The target is a CheW-like domain-containing protein from a Planctomycetota bacterium, possibly just one domain of it.

Target sequence: MLNTVKYFQTKKDQAPKRLLSLGLSGQQIIMLTVGYHDGSIDKMPELINCLTFPIENEANEIIGVVGLTENLKTIIHGDLSTGIFNRLALNVYSKVIISSFLDTLDLLASGVPNAITLFSDDISALKNIDEVTLLRYYDTGLPIALEKAGITVRRNY

The starting design, a 90-residue minibinder: DLAEFLIDYLESVVESGDIPLAQLSFLQLHQKARQSDEGAAALKNMTPEQKRRFRRLLRRLRRIFRAAKRAGPKINVPESIYDDLEDAMN

Co-folded model of the target and the binder:
């Protein structure tokens, strides 16, 4: 996993200009370890022609990859059930926004650093969070679980 | 030069006074050093001047984050990160 993700990082400049213009700064592309699958290796073939975003668990191990196509669709490689996109935000912010992967990217590009994406119903990583804003989130299970855990919930549609 | 870019970026965030963003950027730099060949190489291949700048930055960050922790915010920068980054430069 790690070596393949590192290889994709060496190819990030081969990404189509439209994908590189998501509004992420050069700093964010570097710091989020963004890569590109140009098809030059025989690994993760479903991610060919995608920007690649490594996803870590709580032990900072890479457990999977989110691919973003030119059509702005997401493709998942690996089991992300213990993964959180932009997980490090949970170490520094007491208030976070939970949103889809694309909305999280849009928030990051807009200068909002405390946005994350969950890939499962597990909220154990949020134990030190005081408040969650759910952006364009229509399901009821997550808000109920957060409130039972003592977390203030805001909704933004 | 990636090392120069990373030092300049982290310095600019520190100068902005946004402590949570500085902490996030610092944790991301540490993660990049562990999970990126280009990040690891950037830290290892710093010039002596870049190493002096980065060490000054590390000392400044350590003081800032310790002061912020005493003020009561949730700051979660493990002390081991400073040793990890020093080792990465060697």
């Amino acid at each position: 996993m790690l070596n393949t993700v590192k290889y994709f990082q060496t190819k990030k400049d081969q990404a189509p200009k439209r994908l590189l213009s998501l509004g992420l700064s050069g700093q964010q592309i570097i710091m989020l370890t963004v890569g590109y699958h140009d098809g030059s290796i025989d690994k993760m073939p479903e991610l060919i022609n995608c920007l690649t975003f490594p996803i870590e668990n709580e032990a900072n191990e890479i457990i999977g990859v989110v691919g973003l196509t030119e059509n702005l669709k997401t493709i998942i490689h690996g089991d992300l059930s213990t993964g959180i996109f932009n997980r490090l935000a949970l170490n520094v912010y007491s208030k976070v926004i939970i949103s889809s992967f694309l909305d999280t990217l849009d928030l990051l590009a807009s200068g909002v650093p405390n946005a994350i994406t969950l890939f499962s119903d597990d909220i154990s990583a949020l134990k030190n969070i005081d408040e969650v804003t759910l952006l364009r989130y229509y399901d009821t299970g997550l808000p109920i679980a957060l409130e039972k855990a003592g977390i203030t919930v805001r909704r933004n549609y | 030069d990636l090392a120069e870019f990373l030092i300049d970026y982290l310095e600019s965030v520190v100068e902005s006074g946004d402590i949570p963003l500085a902490q996030l950027s610092f944790l991301q730099l540490h993660q990049k050093a562990r999970q990126s060949d280009e990040g690891a190489a950037a830290l290892k291949n710093m010039t002596p001047e870049q190493k002096r700048r980065f060490r000054r930055l590390l000392r400044r960050l350590r003081r800032i984050f310790r002061a912020a922790k005493r003020a009561g915010p949730k700051i979660n920068v493990p002390e081991s990160i400073y040793d990890d980054l020093e080792d990465a430069m060697n």

The site on the target includes the largely nonpolar I30, M31, L88, V92, Y93 and P113, along with the charged K6, K12 and E56. The binder meets it mainly through helix 2, with help from helices 1 and 3 and its loops. Nothing here has been assayed: every structure and every effect on binding is a model's prediction.

## Mutant 1: S25Q

Is the S25Q mutant predicted to lose its grip on the target?

Result: No, its predicted grip tightens, and it replaces the starting design as the current lead. In helix 2, serine only grazes target M31, and glutamine finds no lasting partner. Elsewhere, binder F5 and K32 gain contact with target M31, and binder L24 with target Y93, while other contacts lapse. Any benefit therefore seems indirect.

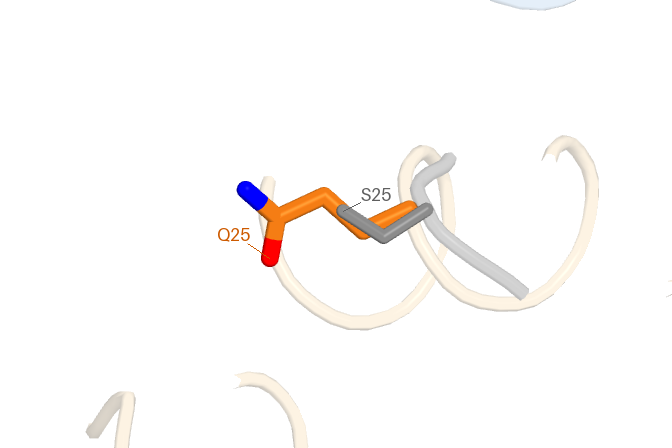
S25Q, with the old side chain gray and the new one orange; target residues, blue in other close-ups, are too distant to appear. These views use one predicted model apiece and draw its polar contacts as dashes; the text follows the consensus of the predictions, so the two can differ.

## Mutant 2: L21K/Q23R

Is L21K/Q23R expected to bind more tightly or more loosely than the current lead?

Result: More loosely, by prediction, so neither change is kept. In helix 2, L21 rests against target P113 and makes a backbone hydrogen bond to target Y93; lysine merely brushes Y93. Position 23 touches target V92 either way, while binder N76 loses target N91. Losing the leucine may be the main cost, but the changes are not tested separately.

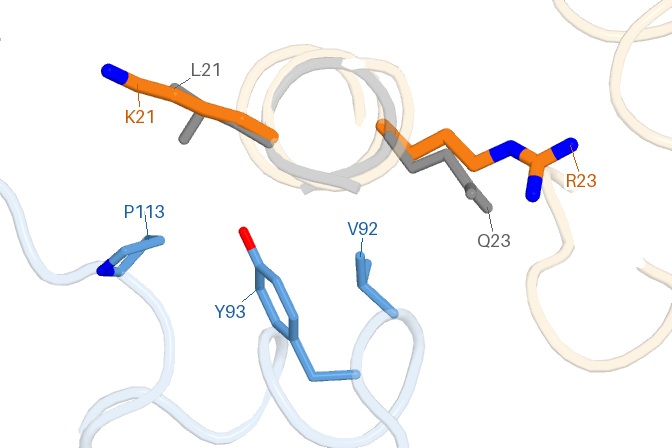
L21K/Q23R with target V92, Y93 and P113.

## Mutant 3: L24K

How does L24K affect the modelled bound state?

Result: The modelled bound state is greatly destabilised, and the change is dropped. L24, in helix 2, nestles among target L88, Y93 and P113. With lysine, the binder cannot be placed reliably, plausibly because burying a charge among these nonpolar groups is costly.

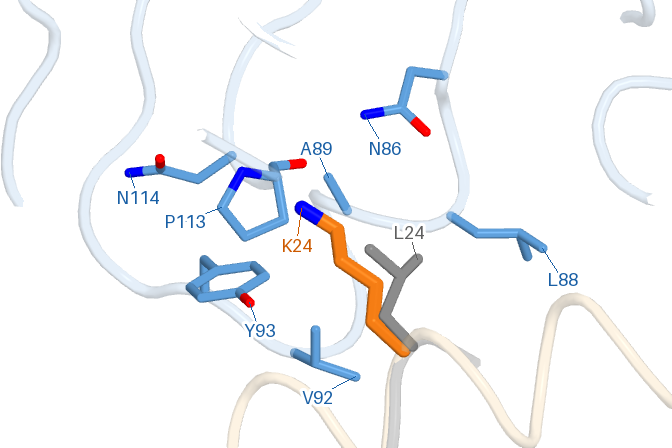
L24K laid onto the earlier design's pose, with target residues including L88, V92, Y93 and P113.

## Mutant 4: Q28R

Is Q28R a favourable change for predicted binding?

Result: It is predicted to be about neutral and is not kept. Q28, in helix 2, skims target M31, L32, N86 and L88. The longer arginine lies against the three nonpolar residues and hydrogen-bonds to N86. The cost of confining a flexible, charged side chain may cancel these gains.

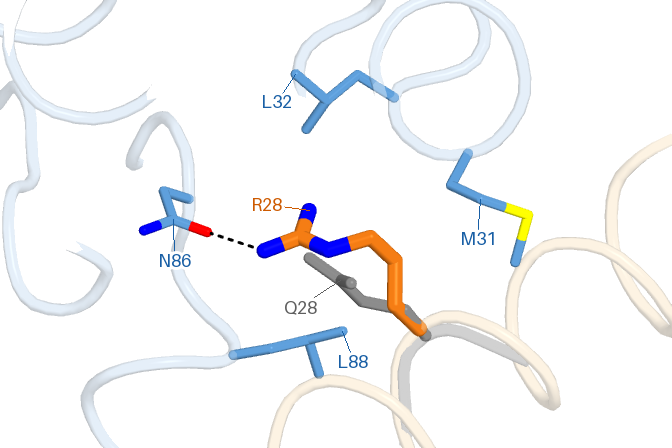
Q28R with target M31, L32, N86 and L88.

## Mutant 5: K32Y

Does K32Y weaken predicted binding?

Result: No, it greatly strengthens predicted binding, and this mutant becomes the current lead. Both side chains reach from helix 2 to target I30 and M31, although tyrosine gives up lysine's hydrogen bond to the I30 backbone. Binder Q35 gains a backbone hydrogen bond to target Q9, and binder L24 loses target Y93. An uncharged, more hydrophobic side chain probably suits the I30 and M31 patch better.

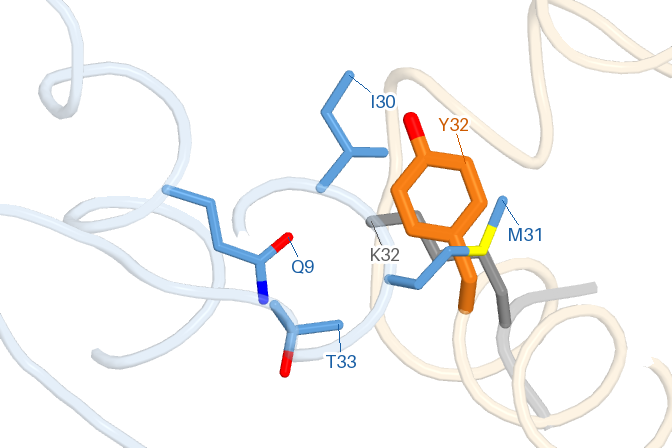
K32Y with target Q9, I30, M31 and T33.

## Mutant 6: Q28Y/Q31R

Does Q28Y/Q31R improve or worsen computed binding?

Result: It improves computed binding, and both helix 2 changes join the current lead. Where glutamine made only glancing contact, Y28 settles against target M31, L32 and L88 and hydrogen-bonds to N86. R31 retains glutamine's contact with target L88, adding a salt bridge to E56 and a hydrogen bond to the M31 backbone. Fuller packing and charge pairing could both help; their shares are unknown.

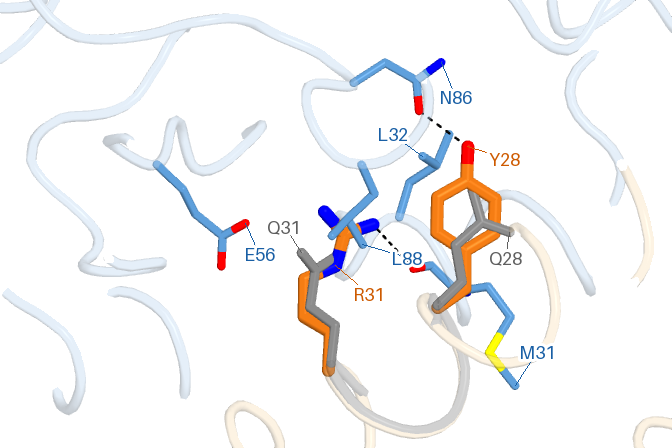
Q28Y/Q31R with target M31, L32, E56, N86 and L88.

## Mutant 7: Y9K/L27I

If Y9K/L27I were made, would it be expected to lose grip?

Result: Yes, its predicted grip loosens sharply, and the pair is discarded. In the current lead, Y9 of helix 1 covers target Q27 and M31, while L27 of helix 2 meets target L88 and N91. The mutant yields no trustworthy bound arrangement. Trading a ring for a charge, moving the leucine's branch nearer the backbone, or both could be responsible.

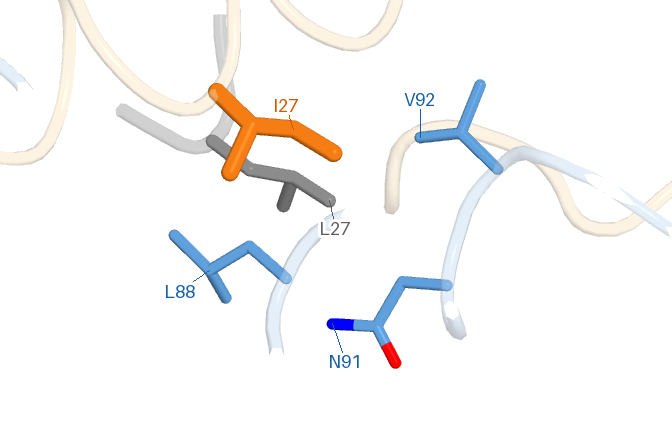
L27I with target L88, N91 and V92.

## Mutant 8: L6R/Y28F

Does the model have L6R/Y28F binding more tightly or more loosely than the current lead?

Result: Far more loosely in the model, so neither change is kept. In helix 1, L6 hardly reaches target M31, whereas arginine presses on Q27 and M31. Binder F5 and Y9 both lose M31, and F5 also loses target I30. F28 keeps target M31 and L88 but loses L32 and, lacking a hydroxyl, the hydrogen bond to N86. Either a disturbed helix 1 or the missing hydroxyl could explain the decline.

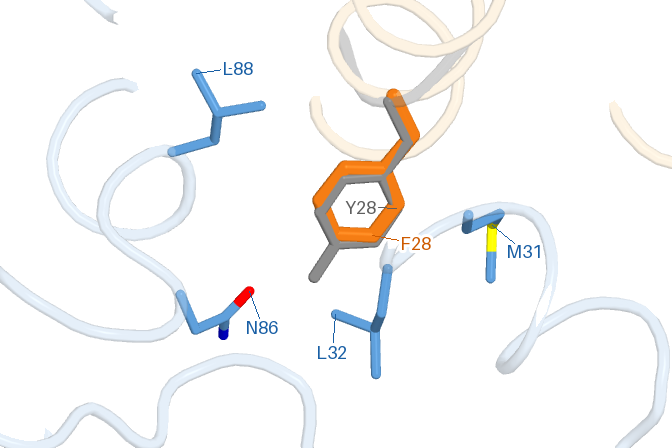
Y28F with target M31, L32, N86 and L88.

## Mutant 9: Q23I/R34Y

What does Q23I/R34Y do to the computed bound state?

Result: The computed bound state is about as stable as before, and the current lead stays. Both changes lie in helix 2. Isoleucine touches target V92 as glutamine does. R34 grazes target K6 and N60, and tyrosine only K6. Binder L27 loses its contact with target N91, and binder N76 its hydrogen bond there, at no evident net cost.

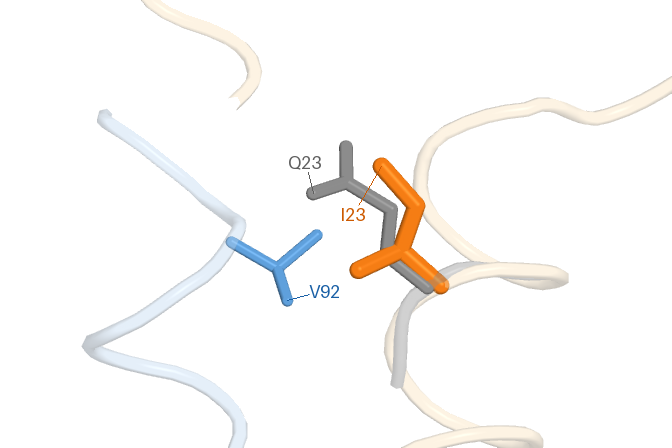
Q23I with target V92.

## Mutant 10: D37N

Would D37N be favourable for modelled binding?

Result: It is modelled as neither helpful nor harmful, and is not adopted. In helix 3, asparagine still touches target K6 but cannot form aspartate's salt bridge with it. The bridge from binder E38 to target K12 also disappears. These charge pairs seem to contribute little, perhaps because water competes for them.

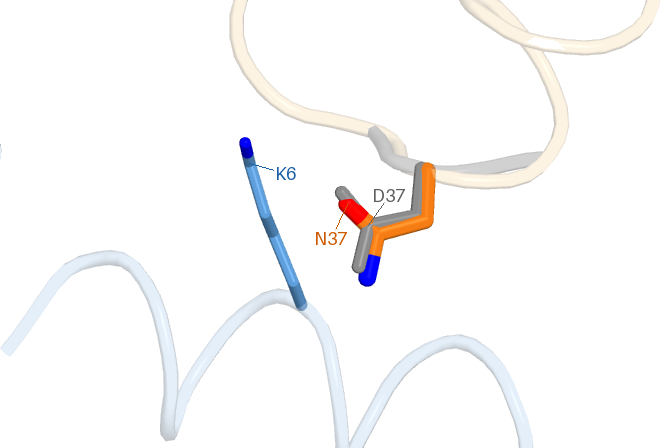
D37N with target K6.

## Mutant 11: R31I

Is R31I expected to weaken binding?

Result: Yes, predicted binding is much weaker, so arginine stays. Isoleucine touches only target N60, giving up the E56 salt bridge, the hydrogen bond to the M31 backbone and the contact with L88. Its helix 2 neighbours L27 and Q35 lose contacts too. The position appears to need a long side chain with a polar tip, which both arginine and the original glutamine offer.

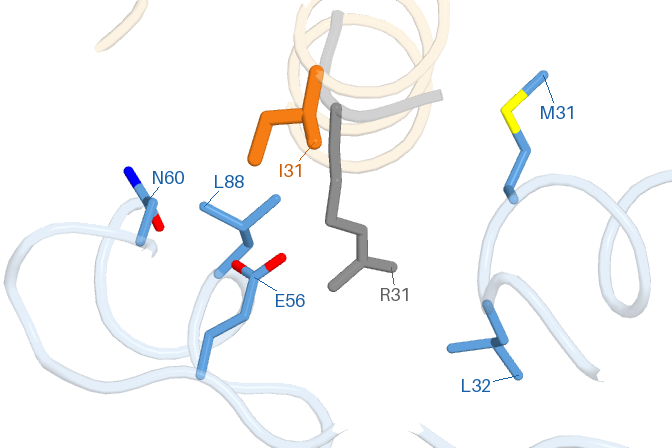
R31I with target M31, L32, E56, N60 and L88.

## Mutant 12: D37W

Does D37W make predicted binding better or worse?

Result: Neither; the prediction is roughly neutral, and the change is left out. Tryptophan trades the salt bridge with target K6 for a spread of contacts across N3, K6, Y7 and T10. Binder E38 also reaches T10. Covering more surface with helix 3 brings no apparent net reward.

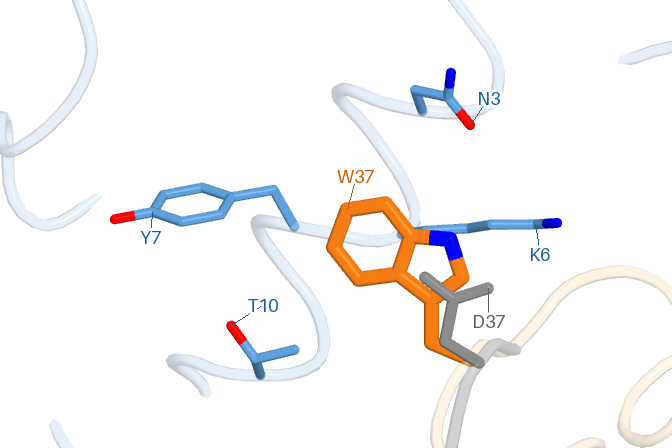
D37W with target N3, K6, Y7 and T10.

## Mutant 13: L27R

Would the L27R mutant lose grip in the model?

Result: Yes, its modelled grip is far looser, and leucine is retained. L27 spans target L88 and N91 from helix 2, but arginine keeps only N91. Hydrogen bonds from binder S36 to target Q9 and from binder N76 to the target N91 backbone also go. A charged group is probably a poor substitute for leucine beside the nonpolar L88.

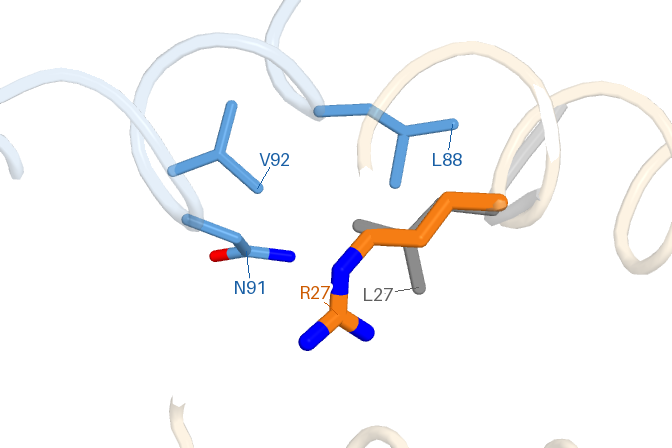
L27R with target L88, N91 and V92.

## Mutant 14: P20V

Is P20V predicted to bind more tightly or more loosely than the current lead?

Result: Neither; it is predicted to bind about as well and is not carried forward. Early in helix 2, proline leans on target Y93. Valine does too and adds V92, but binder L21 loses its backbone hydrogen bond to Y93. The gain and loss may offset each other.

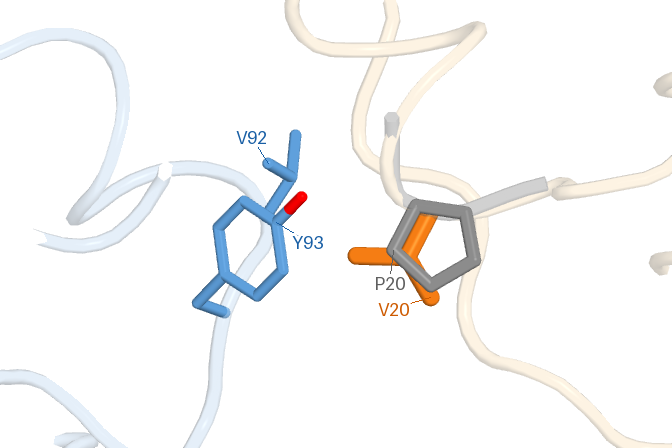
P20V with target V92 and Y93.

## Mutant 15: Y32I/D37W

What is the predicted impact of Y32I/D37W on the bound state?

Result: Its predicted stability is essentially unaltered, and the current lead stands. In helix 2, isoleucine preserves tyrosine's contacts with target I30 and M31, and binder L29 now meets M31 too. In helix 3, tryptophan again swaps the salt bridge for contact with target N3, K6, Y7 and T10. Since D37W alone is neutral, position 32 seems to need hydrophobic packing more than an aromatic ring.

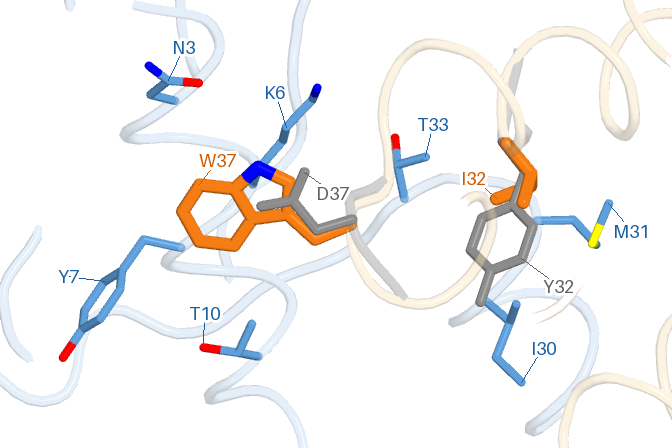
Y32I/D37W with target N3, K6, Y7, T10, I30, M31 and T33.

## The final design and what the predictions favour

The best design overall is mutant 6, carrying S25Q/Q28Y/Q31R/K32Y. It is predicted to bind far better than the starting design, with a confidently modelled interface.

Final sequence: DLAEFLIDYLESVVESGDIPLAQLQFLYLHRYARQSDEGAAALKNMTPEQKRRFRRLLRRLRRIFRAAKRAGPKINVPESIYDDLEDAMN

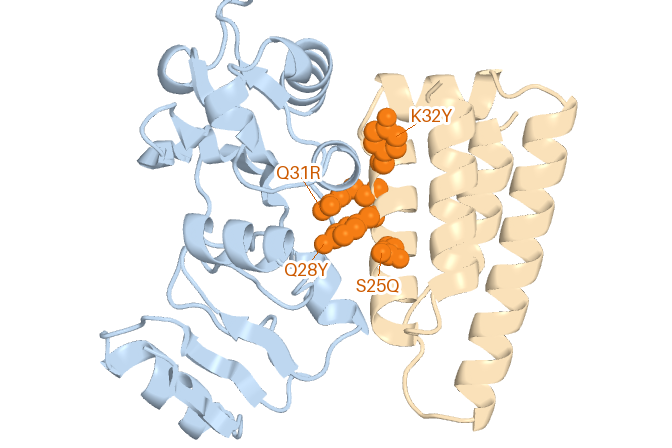
The whole final complex, with the target pale blue, the binder pale orange and side chains that differ from the start as orange spheres.

The predictions favour a binder whose helix 2 lays nonpolar side chains along target I30, M31, L88 and P113. That means leucine at binder positions 24 and 27, and probably 21, with a hydrophobic residue such as tyrosine or isoleucine at 32. Position 31 does best with arginine, which reaches target E56 and the M31 backbone. Tyrosine at 28, hydrogen-bonded to target N86, and the binder's F5 and Y9 rings also look useful, though that evidence comes from paired changes. Glutamine at 25 helps without a steady contact of its own.

Binder positions 20, 23, 34 and 37 tolerate the substitutions tried, and extra contacts alone do not ensure better predicted binding. The predictions argue against putting a short nonpolar side chain at 31, and against placing positive charge where the binder's leucines meet the target's nonpolar surface.